Designing a minibinder against a DUF995 domain-containing protein

How can a small helical binder cover exposed hydrophobic side chains while satisfying the charges and backbone groups around them? That is the problem at this site on a DUF995 domain-containing protein from Gammaproteobacteria, where isoleucines lie on strands among lysines and acidic residues.

Target sequence: MFQEGQMNSTSRLYRDLFTTICTFLVITCTPLNALAKDLTGDEVAALISGNTVEAIHVSRGYKITTYYAPDGSYIQLSKGKRQQGKWHIDDNGCLCKQRGGKGGECRLIVEDGAIWKAYKIPRNMMKQRKHKRDFIKITQGNPNKL

Starting binder, 76 residues: SSSSSSSSSSAEDAEDRAELEQLGELVIEAMGTSEEEHREALRRLREFLQNVELTDEIIRAYIRVRDAIRQAQAAQ

All structures and outcomes here are computed, and none has been measured in an experiment. Each variant is made from the parent, the best design so far, and compared with it. Substitutions are always in the binder, whose second helix, following loop and third helix make most of the initial contacts.

1. What does Leu42Ile + Tyr62Val do? Predicted binding is weaker. Ile42, in helix 2, keeps target Gly113 and adds Ala114. In helix 3, Tyr62 lay against target Ile56, Asp134 and Ile136 and hydrogen-bonded to the aspartate, whereas valine reaches only Ile56. Losing the ring is the likelier cause, although the two changes are not separated.

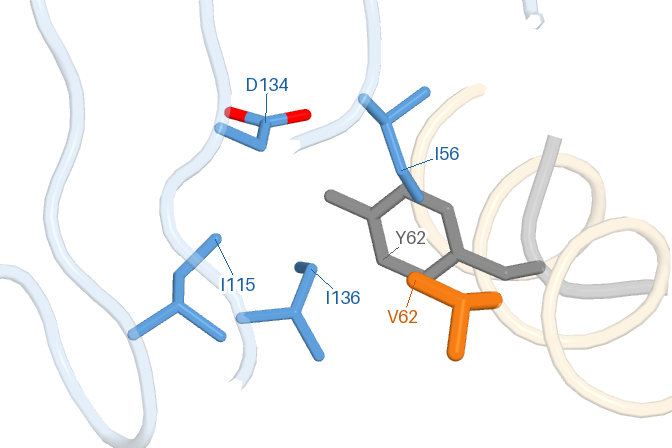
Tyr62Val beside target Ile56, Asp134 and Ile136, with the old side chain gray, the new one orange and target residues blue. Only one of the repeated predictions is pictured each time, with dashes for its possible hydrogen bonds; some don't hold up in repeat predictions, and the text doesn't count them.

2. How does Leu42Met + Ile69Pro fare? Predicted affinity falls. Met42 lets go of target Gly113, the binder shifts, and its Arg46 loses a salt bridge to target Glu111. Position 69 has no lasting contact either way, but proline may distort helix 3.

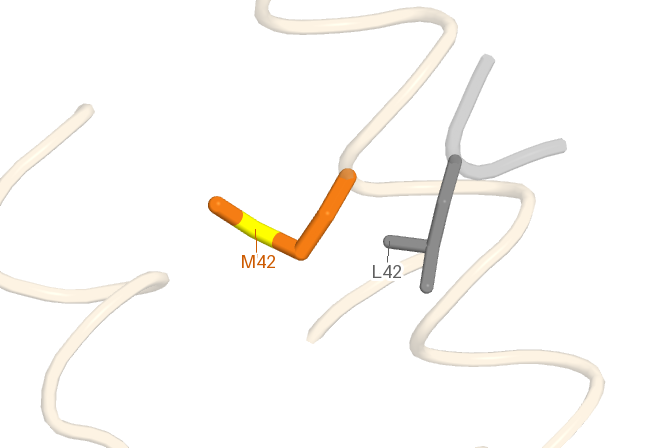
Leu42Met, with the old binder laid onto the new pose and no target residue near enough to draw.

3. And Glu35Phe + Leu42Val, both in helix 2? The score is about level. Phe35 meets target Leu35, where glutamate had no steady partner, and Val42 touches target Ala114 as well as Gly113. The extra nonpolar contact brings no net gain, so the parent stays.

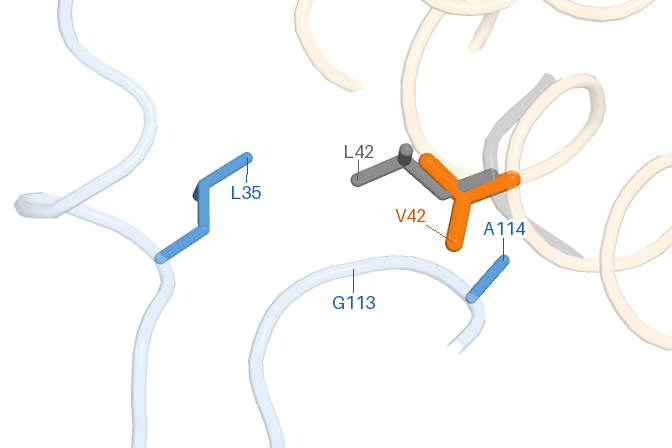
Leu42Val with target Leu35, Gly113 and Ala114.

4. What follows from Glu53His, in the loop? It is predicted to diminish binding sharply. Glu53 only grazed target Lys137, yet the variant cannot be placed reliably. Losing a negative charge near the lysine might matter, but so slight a contact does not explain the result.

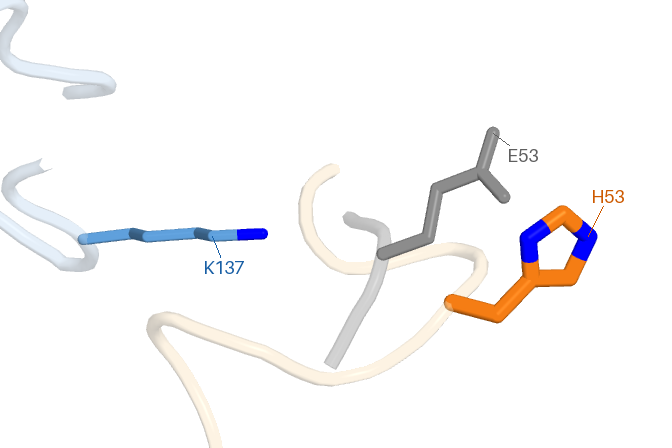
Glu53His near target Lys137, with the variant laid onto the parent's pose.

5. What about Tyr62Gln alone? Predicted binding is much weaker, and the binder finds no convincing position. Glutamine can donate a hydrogen bond, but it lacks the broad ring that covered target Ile56 and Ile136. Polarity alone appears insufficient here.

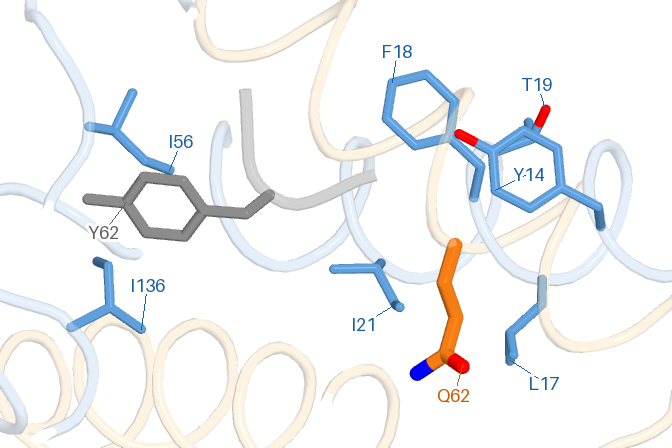
Tyr62Gln, laid onto the parent's pose, with target residues including Phe18, Ile56 and Ile136.

6. Does Ala68Val + Ile69Val, in helix 3, change anything? Predicted affinity holds roughly steady. Ala68 merely brushed target Val26, and Ile69 had no regular partner. Now Val68 rests on target Cys22 and Val26, and Val69 on target Leu25, Val26 and Cys29. This hydrophobic stretch seems to offer little reward, and the pair is not kept.

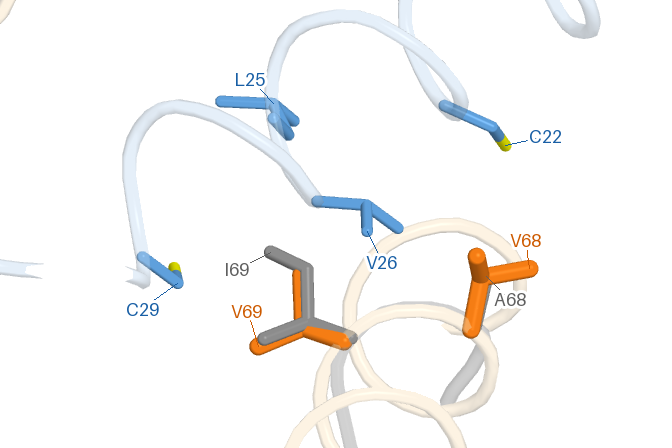
Ala68Val + Ile69Val with target Cys22, Leu25, Val26 and Cys29.

7. What is the effect of Tyr62Trp + Ile69Trp? The score hardly moves, leaving the parent in place. Trp62 gives up the hydrogen bond to target Asp134 but covers Ile56, Ile115 and Ile136. Trp69 reaches target Leu25 and Leu32, while binder Ala72 leaves target Val26. A large aromatic at 62 can apparently serve without that bond, at least in this pairing.

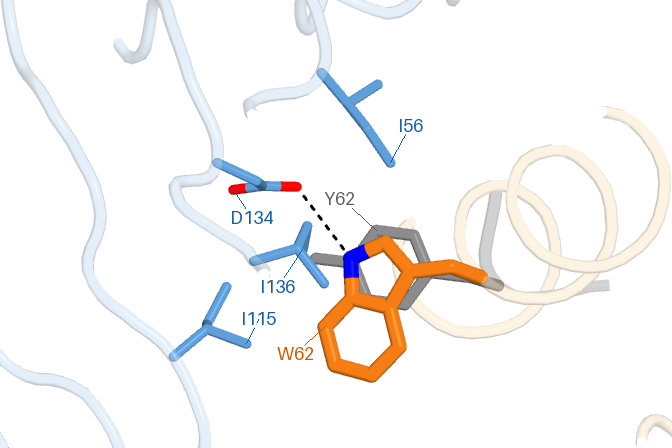
Tyr62Trp with target Ile56, Ile115, Asp134 and Ile136.

8. How does Gln50Met + Leu54Met compare? It is inferior by the score. At the end of helix 2, Gln50 hydrogen-bonded to the backbone of target Ile136 and Ile138. Methionine's side chain cannot do likewise, though it lies against target Trp116, Lys137 and Ile138 and its backbone bonds to Lys137. In the loop, Met54 loses leucine's contact with target Lys137. Either loss could be responsible.

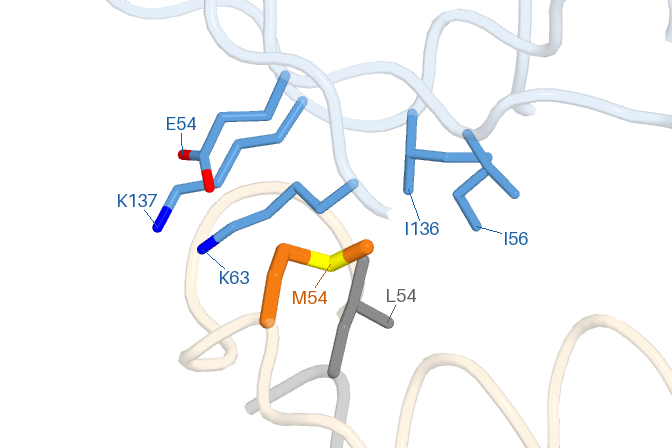
Leu54Met with target Glu54, Lys63, Ile136 and Lys137.

9. What happens with Ser5Asn + Leu45Tyr? Predicted affinity rises greatly, and this variant becomes the parent. Position 5, in the N-terminal tail, stays clear of the target. Tyr45, in helix 2, sits on target Ala114 just as leucine did. The binder shifts and sheds some contacts, including the hydrogen bond from its Arg66 to the backbone of target Val58. The ring may seat the helix differently, but the contacts do not account for the gain.

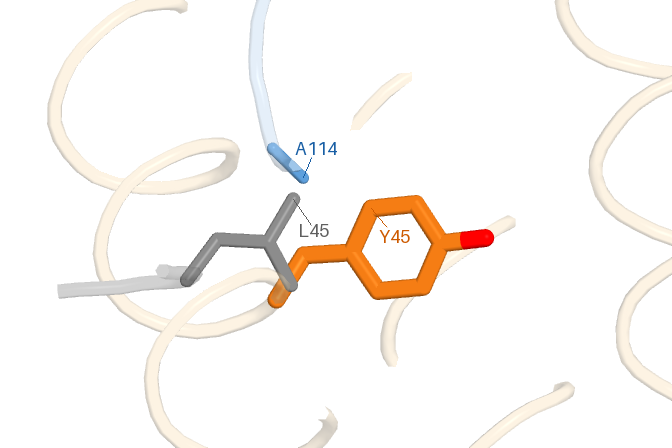
Leu45Tyr beside target Ala114.

10. What does the isomer swap Ile63Leu do in helix 3? It is expected to reduce affinity. Isoleucine touched target Ile56 and Gly61, while leucine keeps only Ile56. Other contacts rearrange, and binder Gln50 loses its bond to the backbone of target Ile136. Branching close to the backbone may fit better against the glycine.

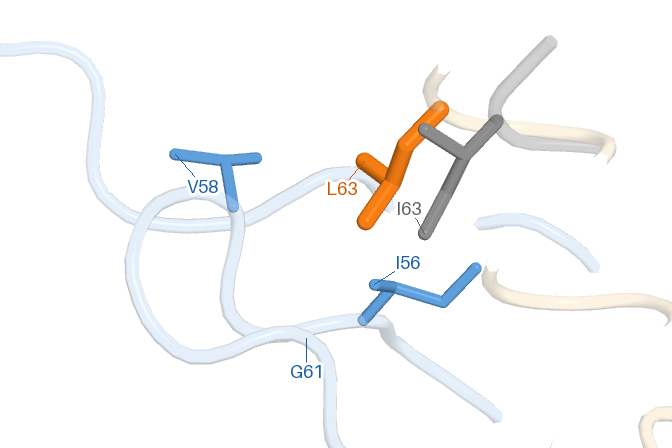
Ile63Leu with target Ile56, Val58 and Gly61.

11. What comes of Val52Ile + Glu53Trp in the loop? Predicted binding is essentially unchanged, and neither is carried forward. Position 52 still bonds to target Lys137 through its backbone, which isoleucine supplies equally well, and Trp53 only skims that lysine. Since the charge at 53 is dispensable here, its loss is a poor explanation for the histidine result.

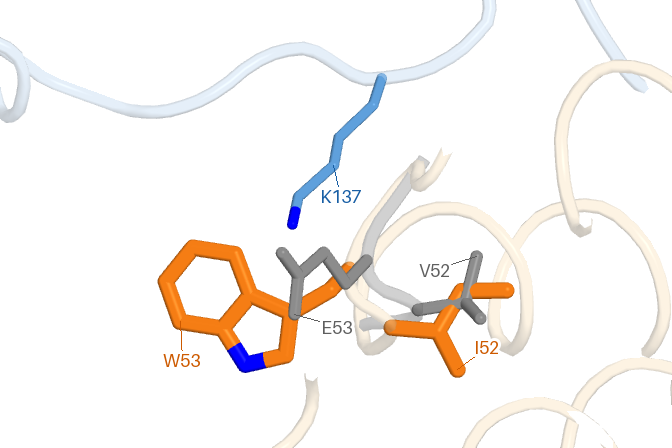
Val52Ile + Glu53Trp near target Lys137.

12. How about Leu42Ser + Asn51Glu, in helix 2? The variant is far inferior by the score. Small, polar Ser42 no longer holds against target Gly113, and binder Ile63 slips off target Gly61. Position 51 remains at the fringe of target Lys137. The lost nonpolar contact at 42 is a plausible cause, though not an isolated one.

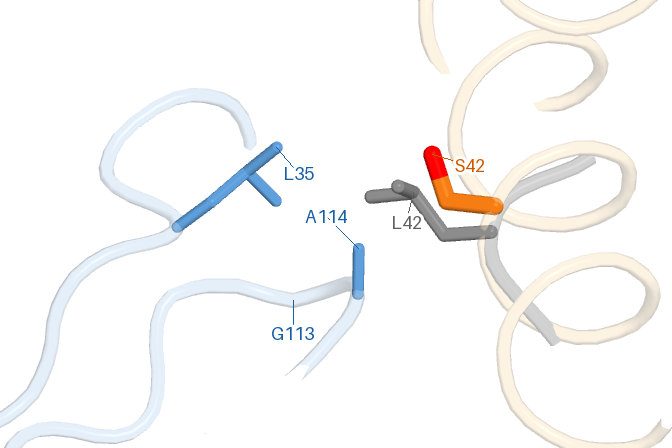
Leu42Ser with target Leu35, Gly113 and Ala114.

13. What results from Arg46Lys + Leu54Gly? Predicted affinity falls steeply, with no dependable binding arrangement. Arg46, in helix 2, paired with target Glu111, leaned on Trp116 and bonded to the backbone of Gly113 and Ala114. Lysine keeps the charge but lacks the flat, multi-donor guanidinium. Glycine removes the side chain that covered target Glu54 and Ile136, and may loosen the loop.

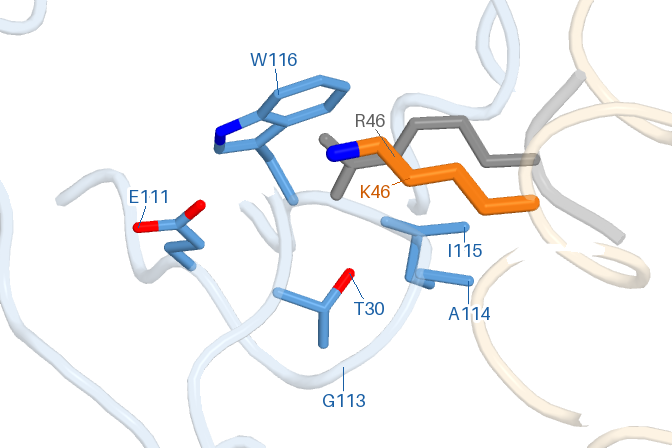
Arg46Lys with target Glu111, Gly113, Ala114 and Trp116.

14. How does Leu42Ile + Tyr62Met turn out? It is expected to reduce affinity severely, and its placement becomes uncertain. The parent's Leu42 touches target Gly113, and its Tyr62 spans target Ile56, Asp134 and Ile136. Methionine is hydrophobic but has neither ring nor hydroxyl. This fits an aromatic preference at 62, although Ile42 may contribute.

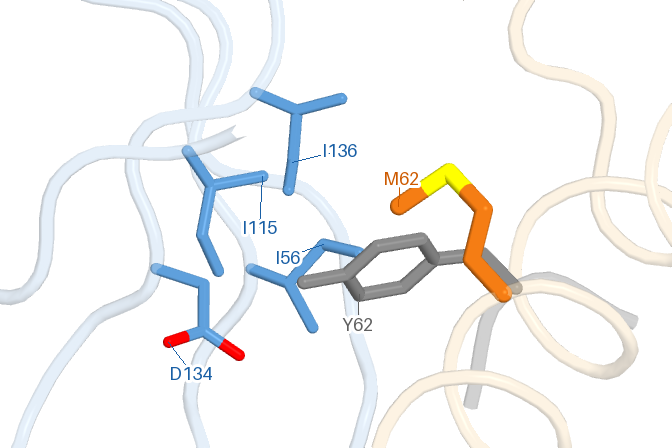
Tyr62Met with target Ile56, Ile115, Asp134 and Ile136.

15. And Arg46Lys + Ile63Gln? Predicted binding is far weaker. Lys46 retains only contact with target Ala114, losing the salt bridge and both backbone bonds. Polar Gln63 hovers at the edge of target Ile56 and Gly61, where isoleucine fitted, and binder Leu42 leaves target Gly113. Both helices lose contacts, so both substitutions are suspect.

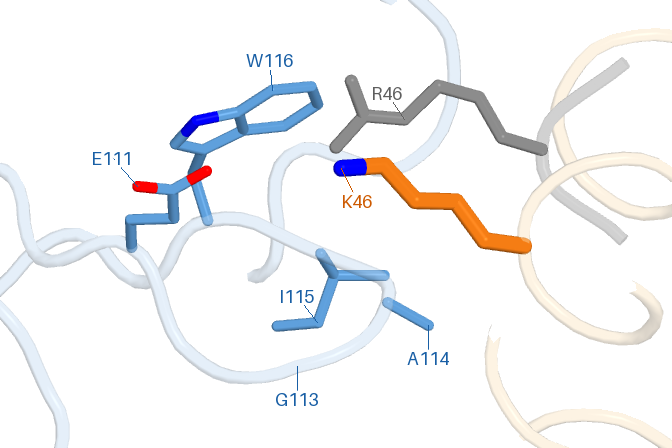
Arg46Lys with target Glu111, Gly113, Ala114 and Trp116.

16. What does the reversion Tyr45Leu do? It is predicted to diminish binding greatly. Leucine still touches target Ala114, but the binder shifts again and its Arg66 regains the bond to target Val58. Because binder Asn5 remains, this isolates Tyr45 as the important change in variant 9, even though the contacts leave its mechanism unclear.

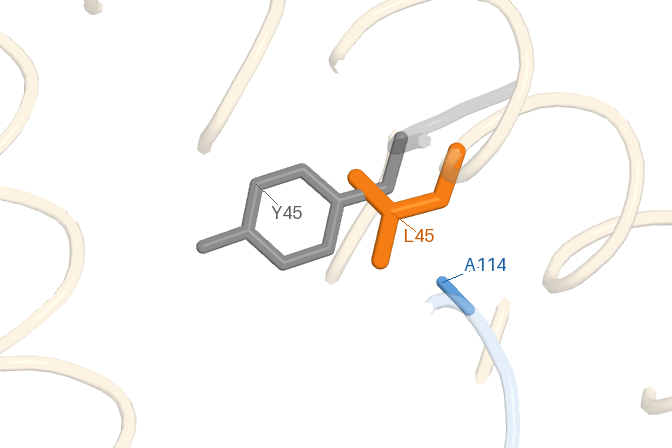
Tyr45Leu beside target Ala114, with the old binder laid onto the new pose.

17. What does the charge reversal Arg70Glu do in helix 3? It is expected to enhance affinity, and it is kept. Arg70 bonded to target His131 in the starting design but has no steady partner in the parent. Glutamate forms a salt bridge with target Lys117, which probably explains the gain. Binder Leu54 also recovers its contact with target Lys137.

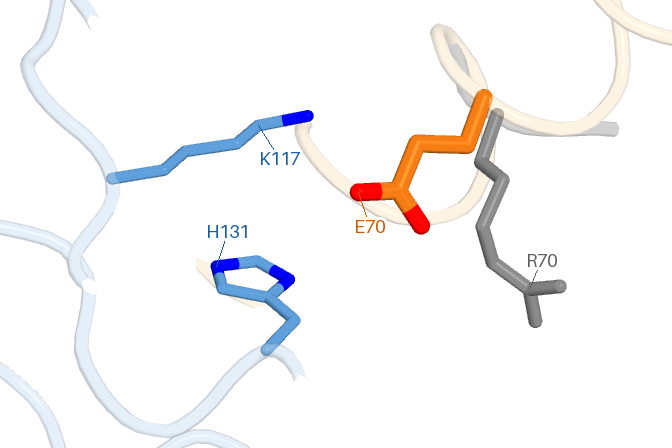
Arg70Glu with target Lys117 and His131.

The best design carries Ser5Asn + Leu45Tyr + Arg70Glu. Its interface is confidently modelled, and its predicted binding is far stronger than that of the starting binder.

Final sequence: SSSSNSSSSSAEDAEDRAELEQLGELVIEAMGTSEEEHREALRRYREFLQNVELTDEIIRAYIRVRDAIEQAQAAQ

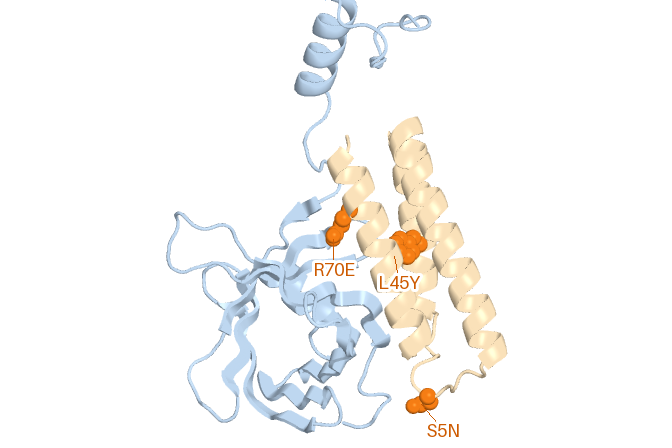
The final complex, with the target pale blue, the binder pale orange and side chains that differ from the start as orange spheres.

What does this target want from a binder? The predictions favor tyrosine at 45 over target Ala114, a large aromatic at 62 across target Ile56 and Ile136, isoleucine at 63 against target Gly61, and glutamate at 70 facing target Lys117. On evidence from paired substitutions, they also favor arginine at 46 for target Glu111 and the nearby backbone, glutamine at 50 for the strand backbone, leucine at 54 over target Ile136, and a branched nonpolar residue at 42 against target Gly113. They argue against nonaromatic residues at 62, histidine at 53 and, less certainly, proline in helix 3. Added hydrophobic contact at 35, 68 or 69 brings no clear predicted benefit, and even close substitutes, such as leucine for isoleucine at 63, are best treated with caution.